# Reading the interface of a minibinder against a conserved Lactobacillaceae protein

The starting design was an 88-residue minibinder that rested its second and fourth helices against a conserved cytosolic protein from Lactobacillaceae. Every structure and outcome described here was computed, and no ranking rests on a measured affinity.

The target, possibly one domain of the full protein: MNNYSYPIFPDWSKEELMDMMALYNAVESAYEDANGVNAEKVVKLYNRFREINPAKMEQKQIDRDFQNISDYSIYKTFQAATKAKTKNIRM

The starting binder: QKFLSLKKLEKEAKKIKKEFKENGDHDKIFRRIIEIFLDKTGSDIEYVDYLFRLVLKGLKGPRMRRILENMKQAVKVLVEKEKKKKKQ

Predicted structure:
Amino acid sequence: MNNYSYPIFPDWSKEELMDMMALYNAVESAYEDANGVNAEKVVKLYNRFREINPAKMEQKQIDRDFQNISDYSIYKTFQAATKAKTKNIRM
Amino acid sequence: QKFLSLKKLEKEAKKIKKEFKENGDHDKIFRRIIEIFLDKTGSDIEYVDYLFRLVLKGLKGPRMRRILENMKQAVKVLVEKEKKKKKQ
């Protein structure tokens, strides 16, 4: 288990920061938990992430930054969630 | 203006630590911590550090510690933003 610092942008409001933290935690659960993570939750949080960060270059940069520190992909987790045949997904 | 007391912080730390161990609902825990420091007047970076020191004490799970350390940093960012608003 690696300790690492999440990407946090000072421009995010209180509620936006909470939603981004929830997304990071959900992606971690998909990779780390034996039971994975609820697919609907991932989709909801990813859609919120796009609302918070509407520029696609910023979305890609956050995904890249998170993958560099964690080795986990936000986008691939979202893709798996959209294709899920089960309630939970696992990466 | 209401300042947090050390006794209140110690009480809140016990509640947070118990909730984190039993339920692990990170969103609920994060919102509670934000309410302690941002929705009440008198927030202070030293009190943020103290609360998290109490919560982290004796916790050994590395994922648990990673989540809490990132919550701490997020709360600090929000507290610093509030201090800048007050200077304006």
């Amino acid at each position: 288990m690696n300790n690492y610092s999440y990407p946090i942008f000072p421009d995010w409001s209180k509620e936006e920061l909470m939603d981004m933290m929830a997304l990071y935690n959900a992606v971690e659960s998909a990779y780390e938990d034996a039971n994975g993570v609820n697919a609907e939750k991932v989709v909801k949080l990813y859609n919120r992430f796009r609302e918070i960060n509407p520029a696609k270059m910023e979305q890609k940069q956050i995904d890249r930054d998170f993958q560099n520190i964690s080795d986990y992909s936000i986008y691939k987790t979202f893709q798996a969630a959209t294709k899920a045949k089960t309630k939970n997904i696992r990466m | 203006q209401k300042f947090l007391s050390l006794k209140k912080l110690e009480k809140e730390a016990k509640k947070i630590k118990k909730e984190f161990k039993e339920n692990g609902d990170h969103d609920k825990i994060f919102r509670r911590i934000i309410e302690i420091f941002l929705d009440k007047t008198g927030s202070d970076i030293e009190y943020v550090d103290y609360l998290f020191r109490l919560v982290l004490k004796g916790l050994k799970g590395p994922r648990m510690r990673r989540i809490l350390e990132n919550m701490k940093q997020a709360v600090k960012v929000l507290v610093e933003k509030e201090k800048k608003k007050k200077k304006q």

The binder's Phe30, Ile34, Ala74 and Leu78 covered a helical patch formed by target Lys14, Leu17, Met18 and Met21. Along helix 4, binder Arg63 and Arg66 faced the target's acidic Glu28, Glu32 and Asp33, while binder Arg66, Asn70 and Lys81 hydrogen-bonded to the backbone of the target's N-terminal loop.

## Variant 1

The first variant changed binder Asp39 to His, Arg66 to Val and Leu78 to Tyr. Asp39 had formed a salt bridge with target Lys14, and Leu78 had lain against Lys14 and Leu17. Arg66 had paired with target Glu28 and Glu32 while contacting Tyr4 and the Asn2 backbone.

The modelled interface deteriorated sharply, and the binder could not be placed reliably. Lost charge pairing is a plausible cause, though the mutations cannot be separated.

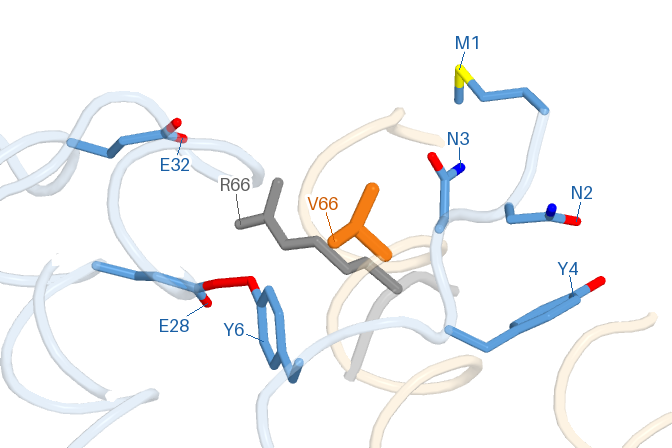
Arg66 to Val, with the old side chain gray, the new one orange, and target residues including Tyr4, Glu28 and Glu32 blue. Only one of the repeated predictions is pictured each time, with dashes for its possible hydrogen bonds; the description keeps to bonds found in a majority of the models.

## Variant 2

Ile34 to Val and Leu38 to Lys in helix 2 accompanied Arg66 to Tyr. Ile34 had touched target Lys14 and Met18, Leu38 had no regular partner, and Arg66 had linked the target's loop and acidic patch.

This variant ranked far lower than the incumbent. The binder shifted, with Tyr66 meeting target Tyr4, Tyr6 and Ile69, and Val34 keeping only Met18. New hydrogen bonds from binder His26 and Asp27 apparently could not offset salt bridges lost at positions 39, 63 and 66.

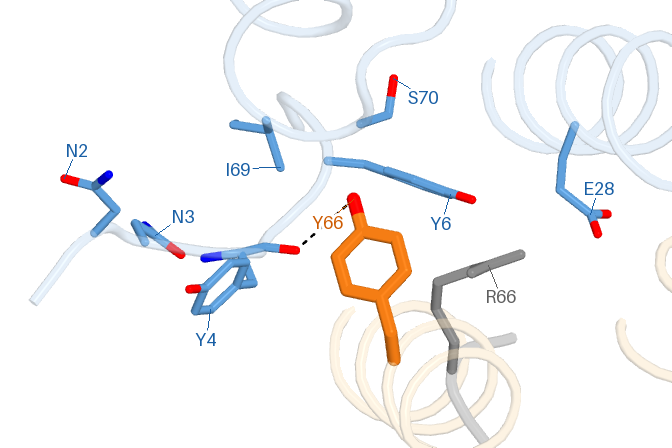
Arg66 to Tyr, shown with target Tyr4, Tyr6, Glu28 and Ile69.

## Variant 3

Next came Arg31 to Ile, Arg66 to His and Leu78 to Ile. Arg31 had paired with target Glu15 and leaned on Met18, Arg66 had engaged Glu28 and Glu32, and Leu78 had covered Lys14 and Leu17.

The calculation strongly disfavored the combination. Both isoleucines preserved the packing, and His66 hydrogen-bonded to target Asn2, Tyr6 and Glu28. The salt bridges from binder positions 31, 39 and 66 disappeared, however, suggesting that hydrogen bonds were a poor substitute for charge pairs.

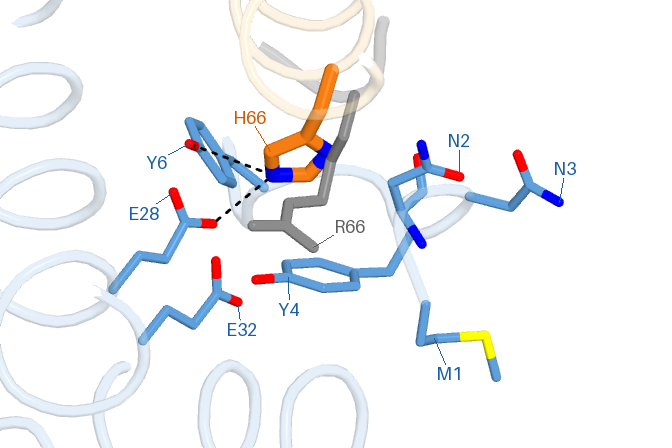
Arg66 to His beside target Asn2, Tyr4, Tyr6 and Glu28.

## Variant 4

Arg31 to Gly removed the side chain that had contacted target Glu15 and Met18. Asn70 to Glu replaced an amide that had hydrogen-bonded to the backbone of target Tyr4 and Tyr6.

The predicted effect was strongly negative, and no dependable binding mode emerged. Glutamate cannot donate hydrogen bonds as asparagine does, and glycine tends to destabilize helices, so either could have contributed.

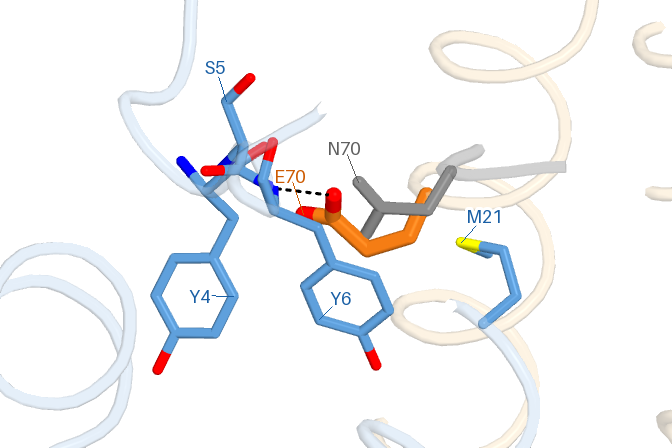
Asn70 to Glu with target Tyr4, Ser5, Tyr6 and Met21.

## Variant 5

Arg63 to His and Ile67 to Met both fell in helix 4. Arg63 had hydrogen-bonded to target Ser29 and paired with Glu32 and Asp33, whereas Ile67 had only grazed Tyr6, Asn25 and Glu28.

The pair ranked much lower. His63 contacted target Glu28 and hydrogen-bonded to Glu32, and Met67 settled against Asn25. A shorter, mostly neutral histidine probably served this acidic surface less well than arginine.

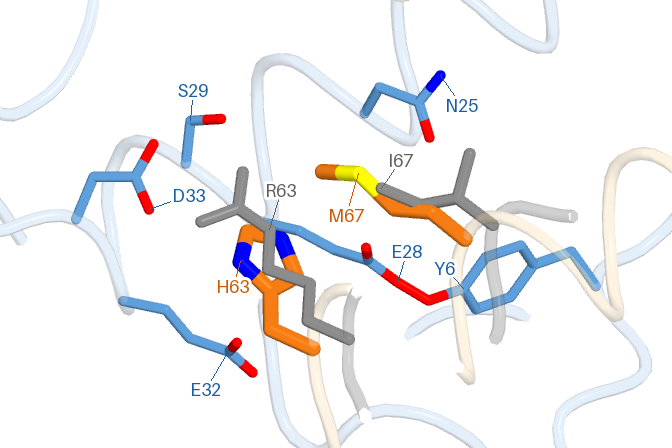
Arg63 to His and Ile67 to Met near target Asn25, Glu28, Glu32 and Asp33.

## Variant 6

This variant combined Ile34 to Leu, Arg63 to Lys and Arg66 to Tyr. Ile34 had rested on target Lys14 and Met18, and both arginines had engaged the acidic patch.

The modelled interface deteriorated severely, leaving the binder's position uncertain. Lysine preserved the charge at 63, so suspicion falls on Tyr66, shared with variant 2, although neither variant tested it alone.

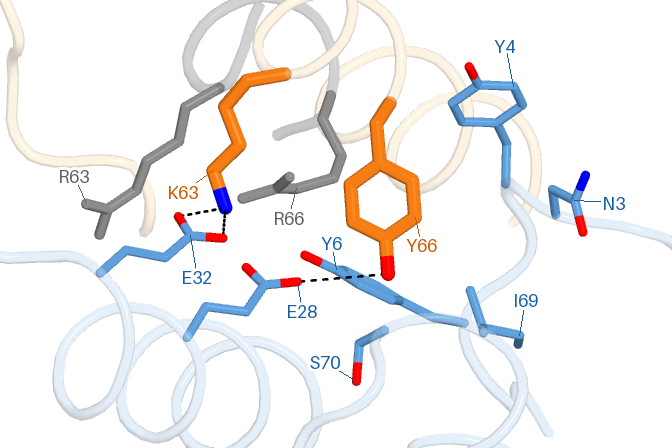
Arg66 to Tyr and Arg63 to Lys with target Tyr4, Tyr6, Glu28 and Glu32.

## Variant 7

Arg66 to Asn and Asn70 to Val altered successive turns of helix 4, which had held the target backbone at Asn2, Tyr4 and Tyr6.

The variant was heavily disfavored by the calculation and gave no trustworthy arrangement. Valine has no side-chain hydrogen bonding, and asparagine lacks arginine's reach and charge, so the hold on both loop and acidic patch may have suffered.

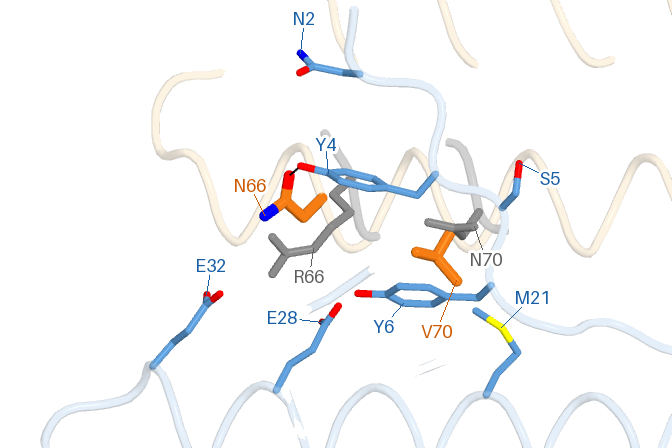
Asn70 to Val and Arg66 to Asn alongside target Asn2, Tyr4, Tyr6 and Glu28.

## Variant 8

Pro62 to Glu and Gln73 to Arg changed helix 4 residues lying along the target's loop. Pro62 had brushed target Met1 and Asn3, and Gln73 had just reached Ile8.

The modelled interface improved, and this variant became the incumbent. Glu62 lay against target Asn2, and Arg73 packed against and hydrogen-bonded to Ser5. Binder Arg63 and Asn70 also gained packing on target Glu28 and Ser5, respectively. Fuller engagement of the loop may explain the gain, but neither mutation can claim it alone.

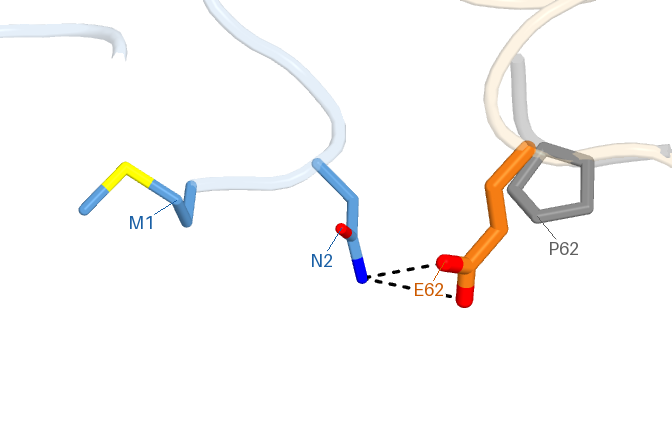
Pro62 to Glu next to target Met1 and Asn2.

## Variant 9

The new incumbent received Glu62 to Gln and Leu78 to Val. Glu62 had touched target Asn2, and Leu78 had spanned Lys14 and Leu17.

The predicted effect was negative. Gln62 added a hydrogen bond to target Asn2, but Val78 scarcely reached Leu17. In helix 2, Phe30 gained contact with target Leu17 while Ile34 lost Met18. Valine may have been too short to cover this end of the patch.

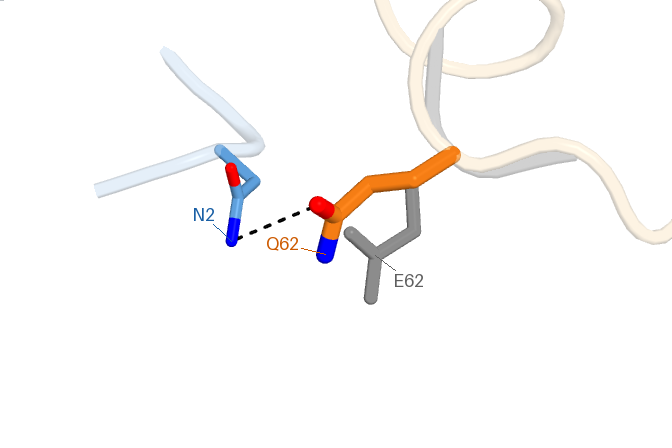
Glu62 to Gln beside target Asn2.

## Variant 10

Asn70 to Asp was paired with Ala74 to Tyr. Asn70 had followed the target loop from Tyr4 to Tyr6, and Ala74 had sat against Leu17.

The result ranked far below the incumbent, with no reliable placement. Aspartate keeps asparagine's shape but loses its hydrogen-bond donor, and tyrosine may have crowded a close approach between helices.

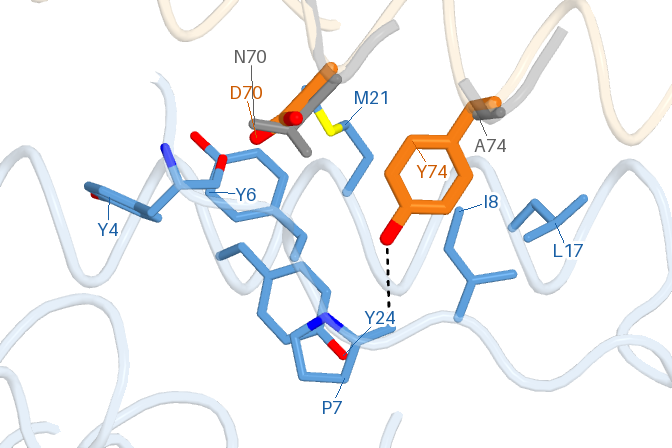
Asn70 to Asp and Ala74 to Tyr with target Tyr4, Tyr6, Leu17 and Met21.

## Variant 11

Here the mutations were Glu62 to Phe, Arg73 to Asp and Lys81 to Asp. Glu62 and Arg73 had contacted target Asn2 and Ser5, and Lys81 had hydrogen-bonded to the backbone of Pro10 and Trp12.

The calculation disfavored this set. Phe62 still rested on target Asn2, but both aspartates made only glancing contact with the loop. Short carboxylates cannot donate the hydrogen bonds that long basic side chains can, which probably mattered.

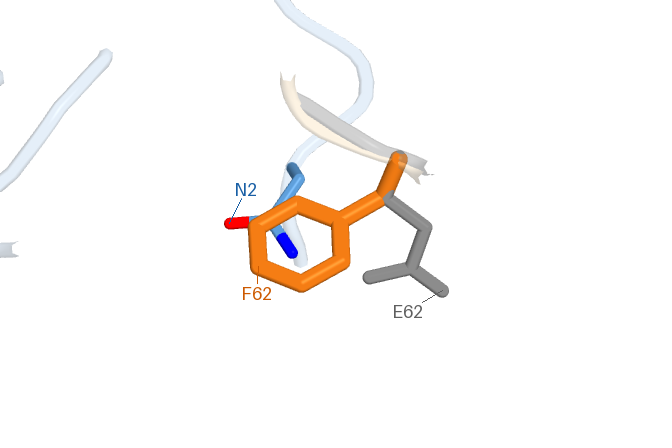
Glu62 to Phe against target Asn2.

## Variant 12

Phe30 to Ala came with Arg66 to Phe. Phe30 had covered target Met18 and Met21, while Arg66 had connected Asn2 and Tyr4 with Glu28 and Glu32.

There was a large negative predicted effect, and the docking was too uncertain to interpret. Plausibly, alanine left the methionines uncovered while phenylalanine gave up arginine's polar interactions.

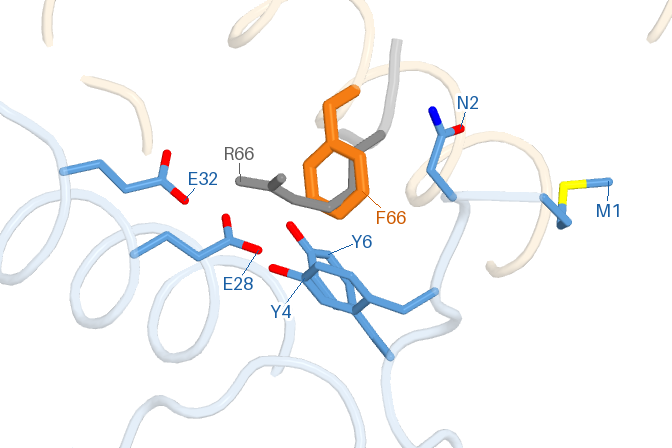
Arg66 to Phe among target Asn2, Tyr4, Glu28 and Glu32.

## Variant 13

This variant carried Phe30 to Tyr, Arg63 to Thr and Arg66 to Ile. Phe30 had lain over target Met18 and Met21, and the arginines had supplied the salt bridges to the acidic patch.

The modelled interface deteriorated greatly. Tyr30 hydrogen-bonded to target Asn25 but left Met18, Thr63 had no lasting partner, and Ile66 kept only packing against Tyr4. Extra contacts from binder Ile67 and Met71 seemingly could not replace the missing charges.

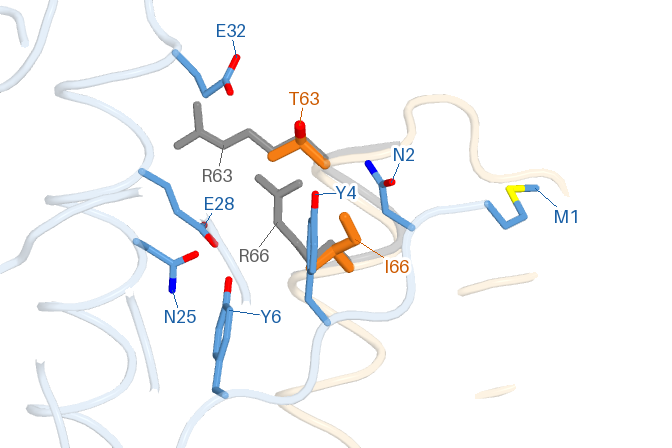
Arg66 to Ile and Arg63 to Thr with target Tyr4, Glu28 and Glu32.

## Variant 14

Asn23 to Thr, Phe30 to Leu and Arg53 to Lys lay in helices 1, 2 and 3. Only Phe30 had consistently touched the target, at Met18 and Met21.

The variant ranked higher and replaced the incumbent. Leu30 covered the same methionines, Thr23 and Lys53 made no steady contact, and binder Arg63 lost its packing on target Glu28. The contacts do not explain the gain, though they show that position 30 did not need a ring.

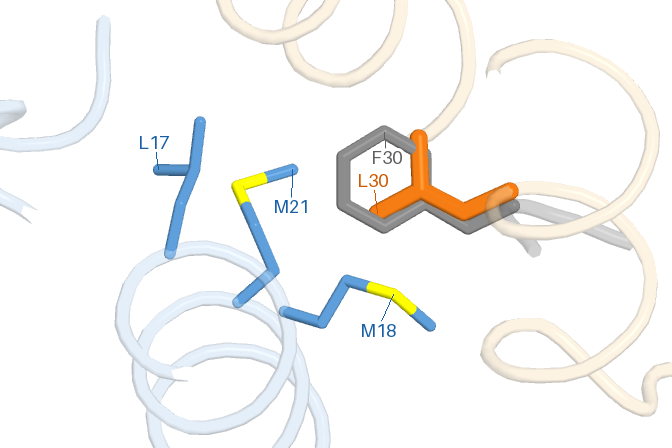
Phe30 to Leu facing target Leu17, Met18 and Met21.

## Variant 15

On that background came Arg73 to Asn and Leu78 to Trp. Arg73 had been lying along target Ser5 and Ile8, and Leu78 against Lys14 and Leu17.

The modelled interface deteriorated. Asn73 only skimmed its partners, Trp78 kept target Lys14 but lost Leu17, and binder Lys81 no longer packed against target Pro10. Asparagine may have been too short, and the indole too bulky to sit where leucine had.

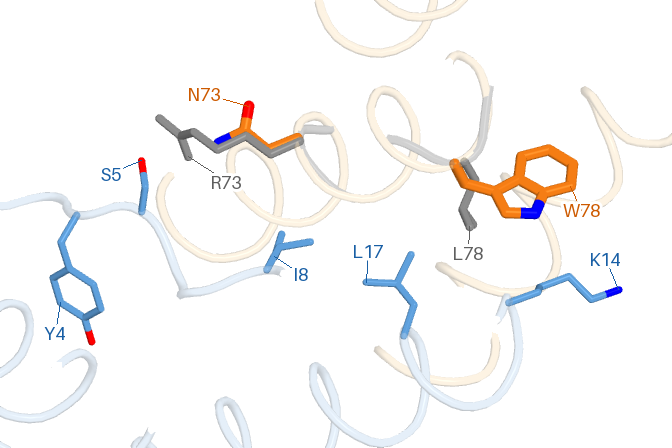
Arg73 to Asn and Leu78 to Trp with target Ser5, Ile8, Lys14 and Leu17.

## Variant 16

Ile34 to Met, Glu62 to Gln and Met71 to Arg were made together. Ile34 had contacted target Lys14 and Met18, Glu62 had hydrogen-bonded to Asn2, and Met71 had lightly touched Met21.

The calculation disfavored them by a wide margin. Met34 kept only target Met18, Gln62 moved to Met1, and Arg71 lay on Met21 and hydrogen-bonded to Asn25. Binder Arg31 gained a salt bridge to target Asp19, but Leu30 lost both methionines, suggesting that disturbed hydrophobic packing outweighed the additions.

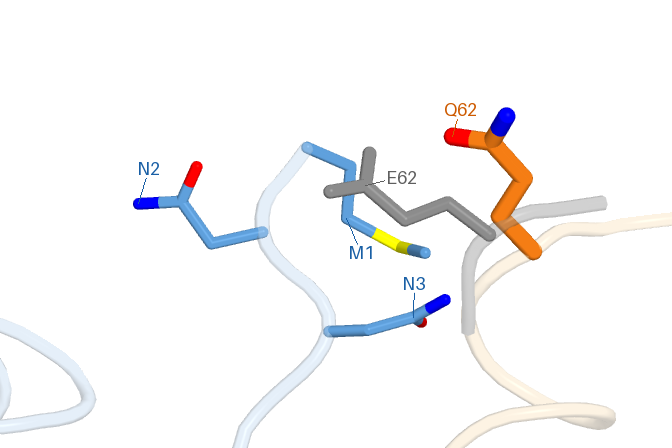
Glu62 to Gln near target Met1, Asn2 and Asn3.

## Variant 17

Asn70 to Leu was combined with Ala74 to Phe. Asn70 had hydrogen-bonded to the backbone of target Tyr4 and Tyr6, and Ala74 had faced Leu17 and Met21.

The predicted effect was markedly negative, a large drop. Yet Phe74 reached target Ile8, Leu17, Met20, Met21 and Tyr24, and Leu70 packed against Tyr6 and Met21. The broader nonpolar contact probably failed to compensate for losing Asn70's hydrogen bonds to the loop.

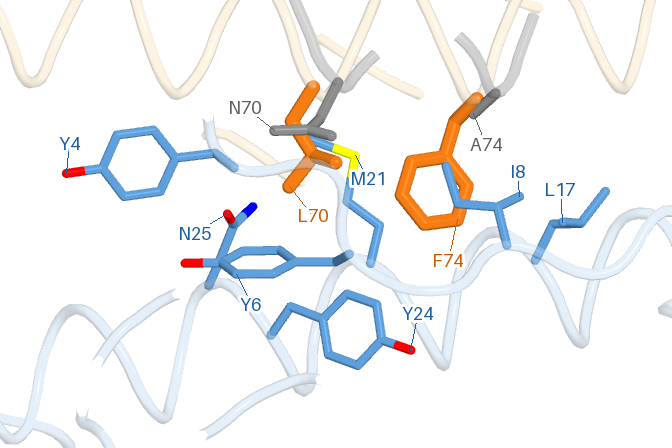
Asn70 to Leu and Ala74 to Phe amid target Tyr6, Ile8, Leu17, Met21 and Tyr24.

## Variant 18

Arg66 to Lys accompanied Ala74 to Leu. Arg66 had engaged target Asn2, Tyr4, Glu28 and Glu32, and Ala74 had touched Leu17 and Met21.

This variant ranked lower. Lys66 retained the salt bridges and its contact with target Tyr4 but lost the Asn2 backbone bond. Leu74 kept alanine's partners, while binder Leu30 lost target Met18. Retained charge may explain why the decline was milder than in the other variants altering position 66.

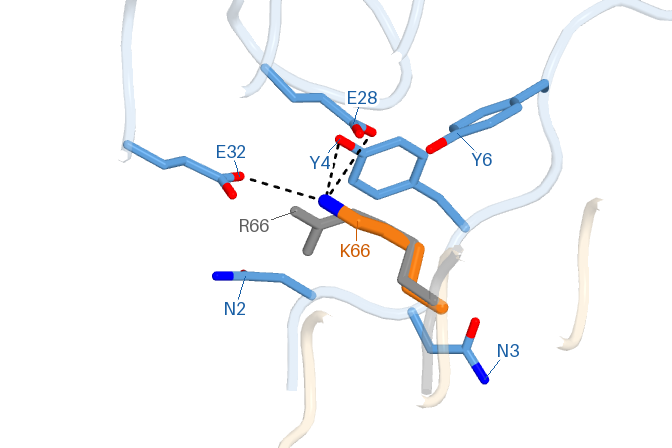
Arg66 to Lys with target Asn2, Tyr4, Glu28 and Glu32.

## The best design and what the target wants

Variant 14 was the best overall and ranked higher than the start. It carried Pro62 to Glu and Gln73 to Arg from variant 8, plus Asn23 to Thr, Phe30 to Leu and Arg53 to Lys, and its interface was predicted with confidence.

Its sequence: QKFLSLKKLEKEAKKIKKEFKETGDHDKILRRIIEIFLDKTGSDIEYVDYLFKLVLKGLKGERMRRILENMKRAVKVLVEKEKKKKKQ

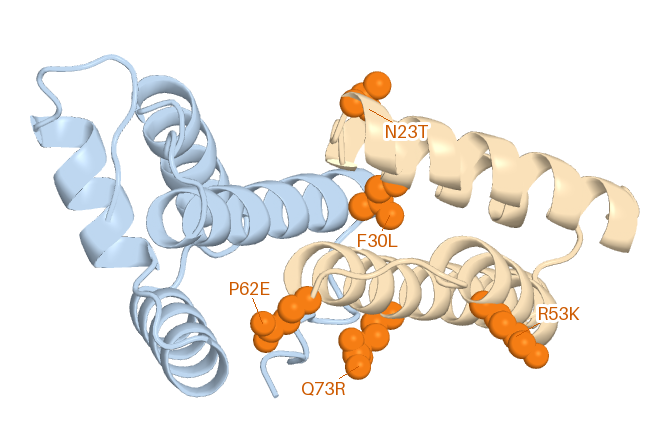
The final complex, with the target pale blue, the binder pale orange and side chains differing from the start as orange spheres.

The predictions favor arginines at binder positions 63 and 66, facing the acidic patch around target Glu28 and Glu32. Along the target's N-terminal loop they favor side chains that can donate hydrogen bonds to its backbone, above all Asn70, with Lys81 farther along. Every variant replacing Arg63, Arg66 or Asn70 ranked lower, usually by far. Glu62 and Arg73, favored as a pair, extended the contact to target Asn2 and Ser5.

Over target Lys14, Leu17, Met18 and Met21, the predictions favor moderately sized nonpolar residues, namely binder Leu30, Ile34 and Leu78, with a small Ala74. Binder Arg31 bordered this patch, paired with target Glu15.

They argue against neutral residues at 63 and 66, acidic or nonpolar ones at 70, short ones at 73 and 81, and bulk at 74. Because mutations always came in groups, these preferences remain inferences. Still, added contacts repeatedly failed to rescue variants that had lost the central salt bridges, backbone hydrogen bonds or methionine packing.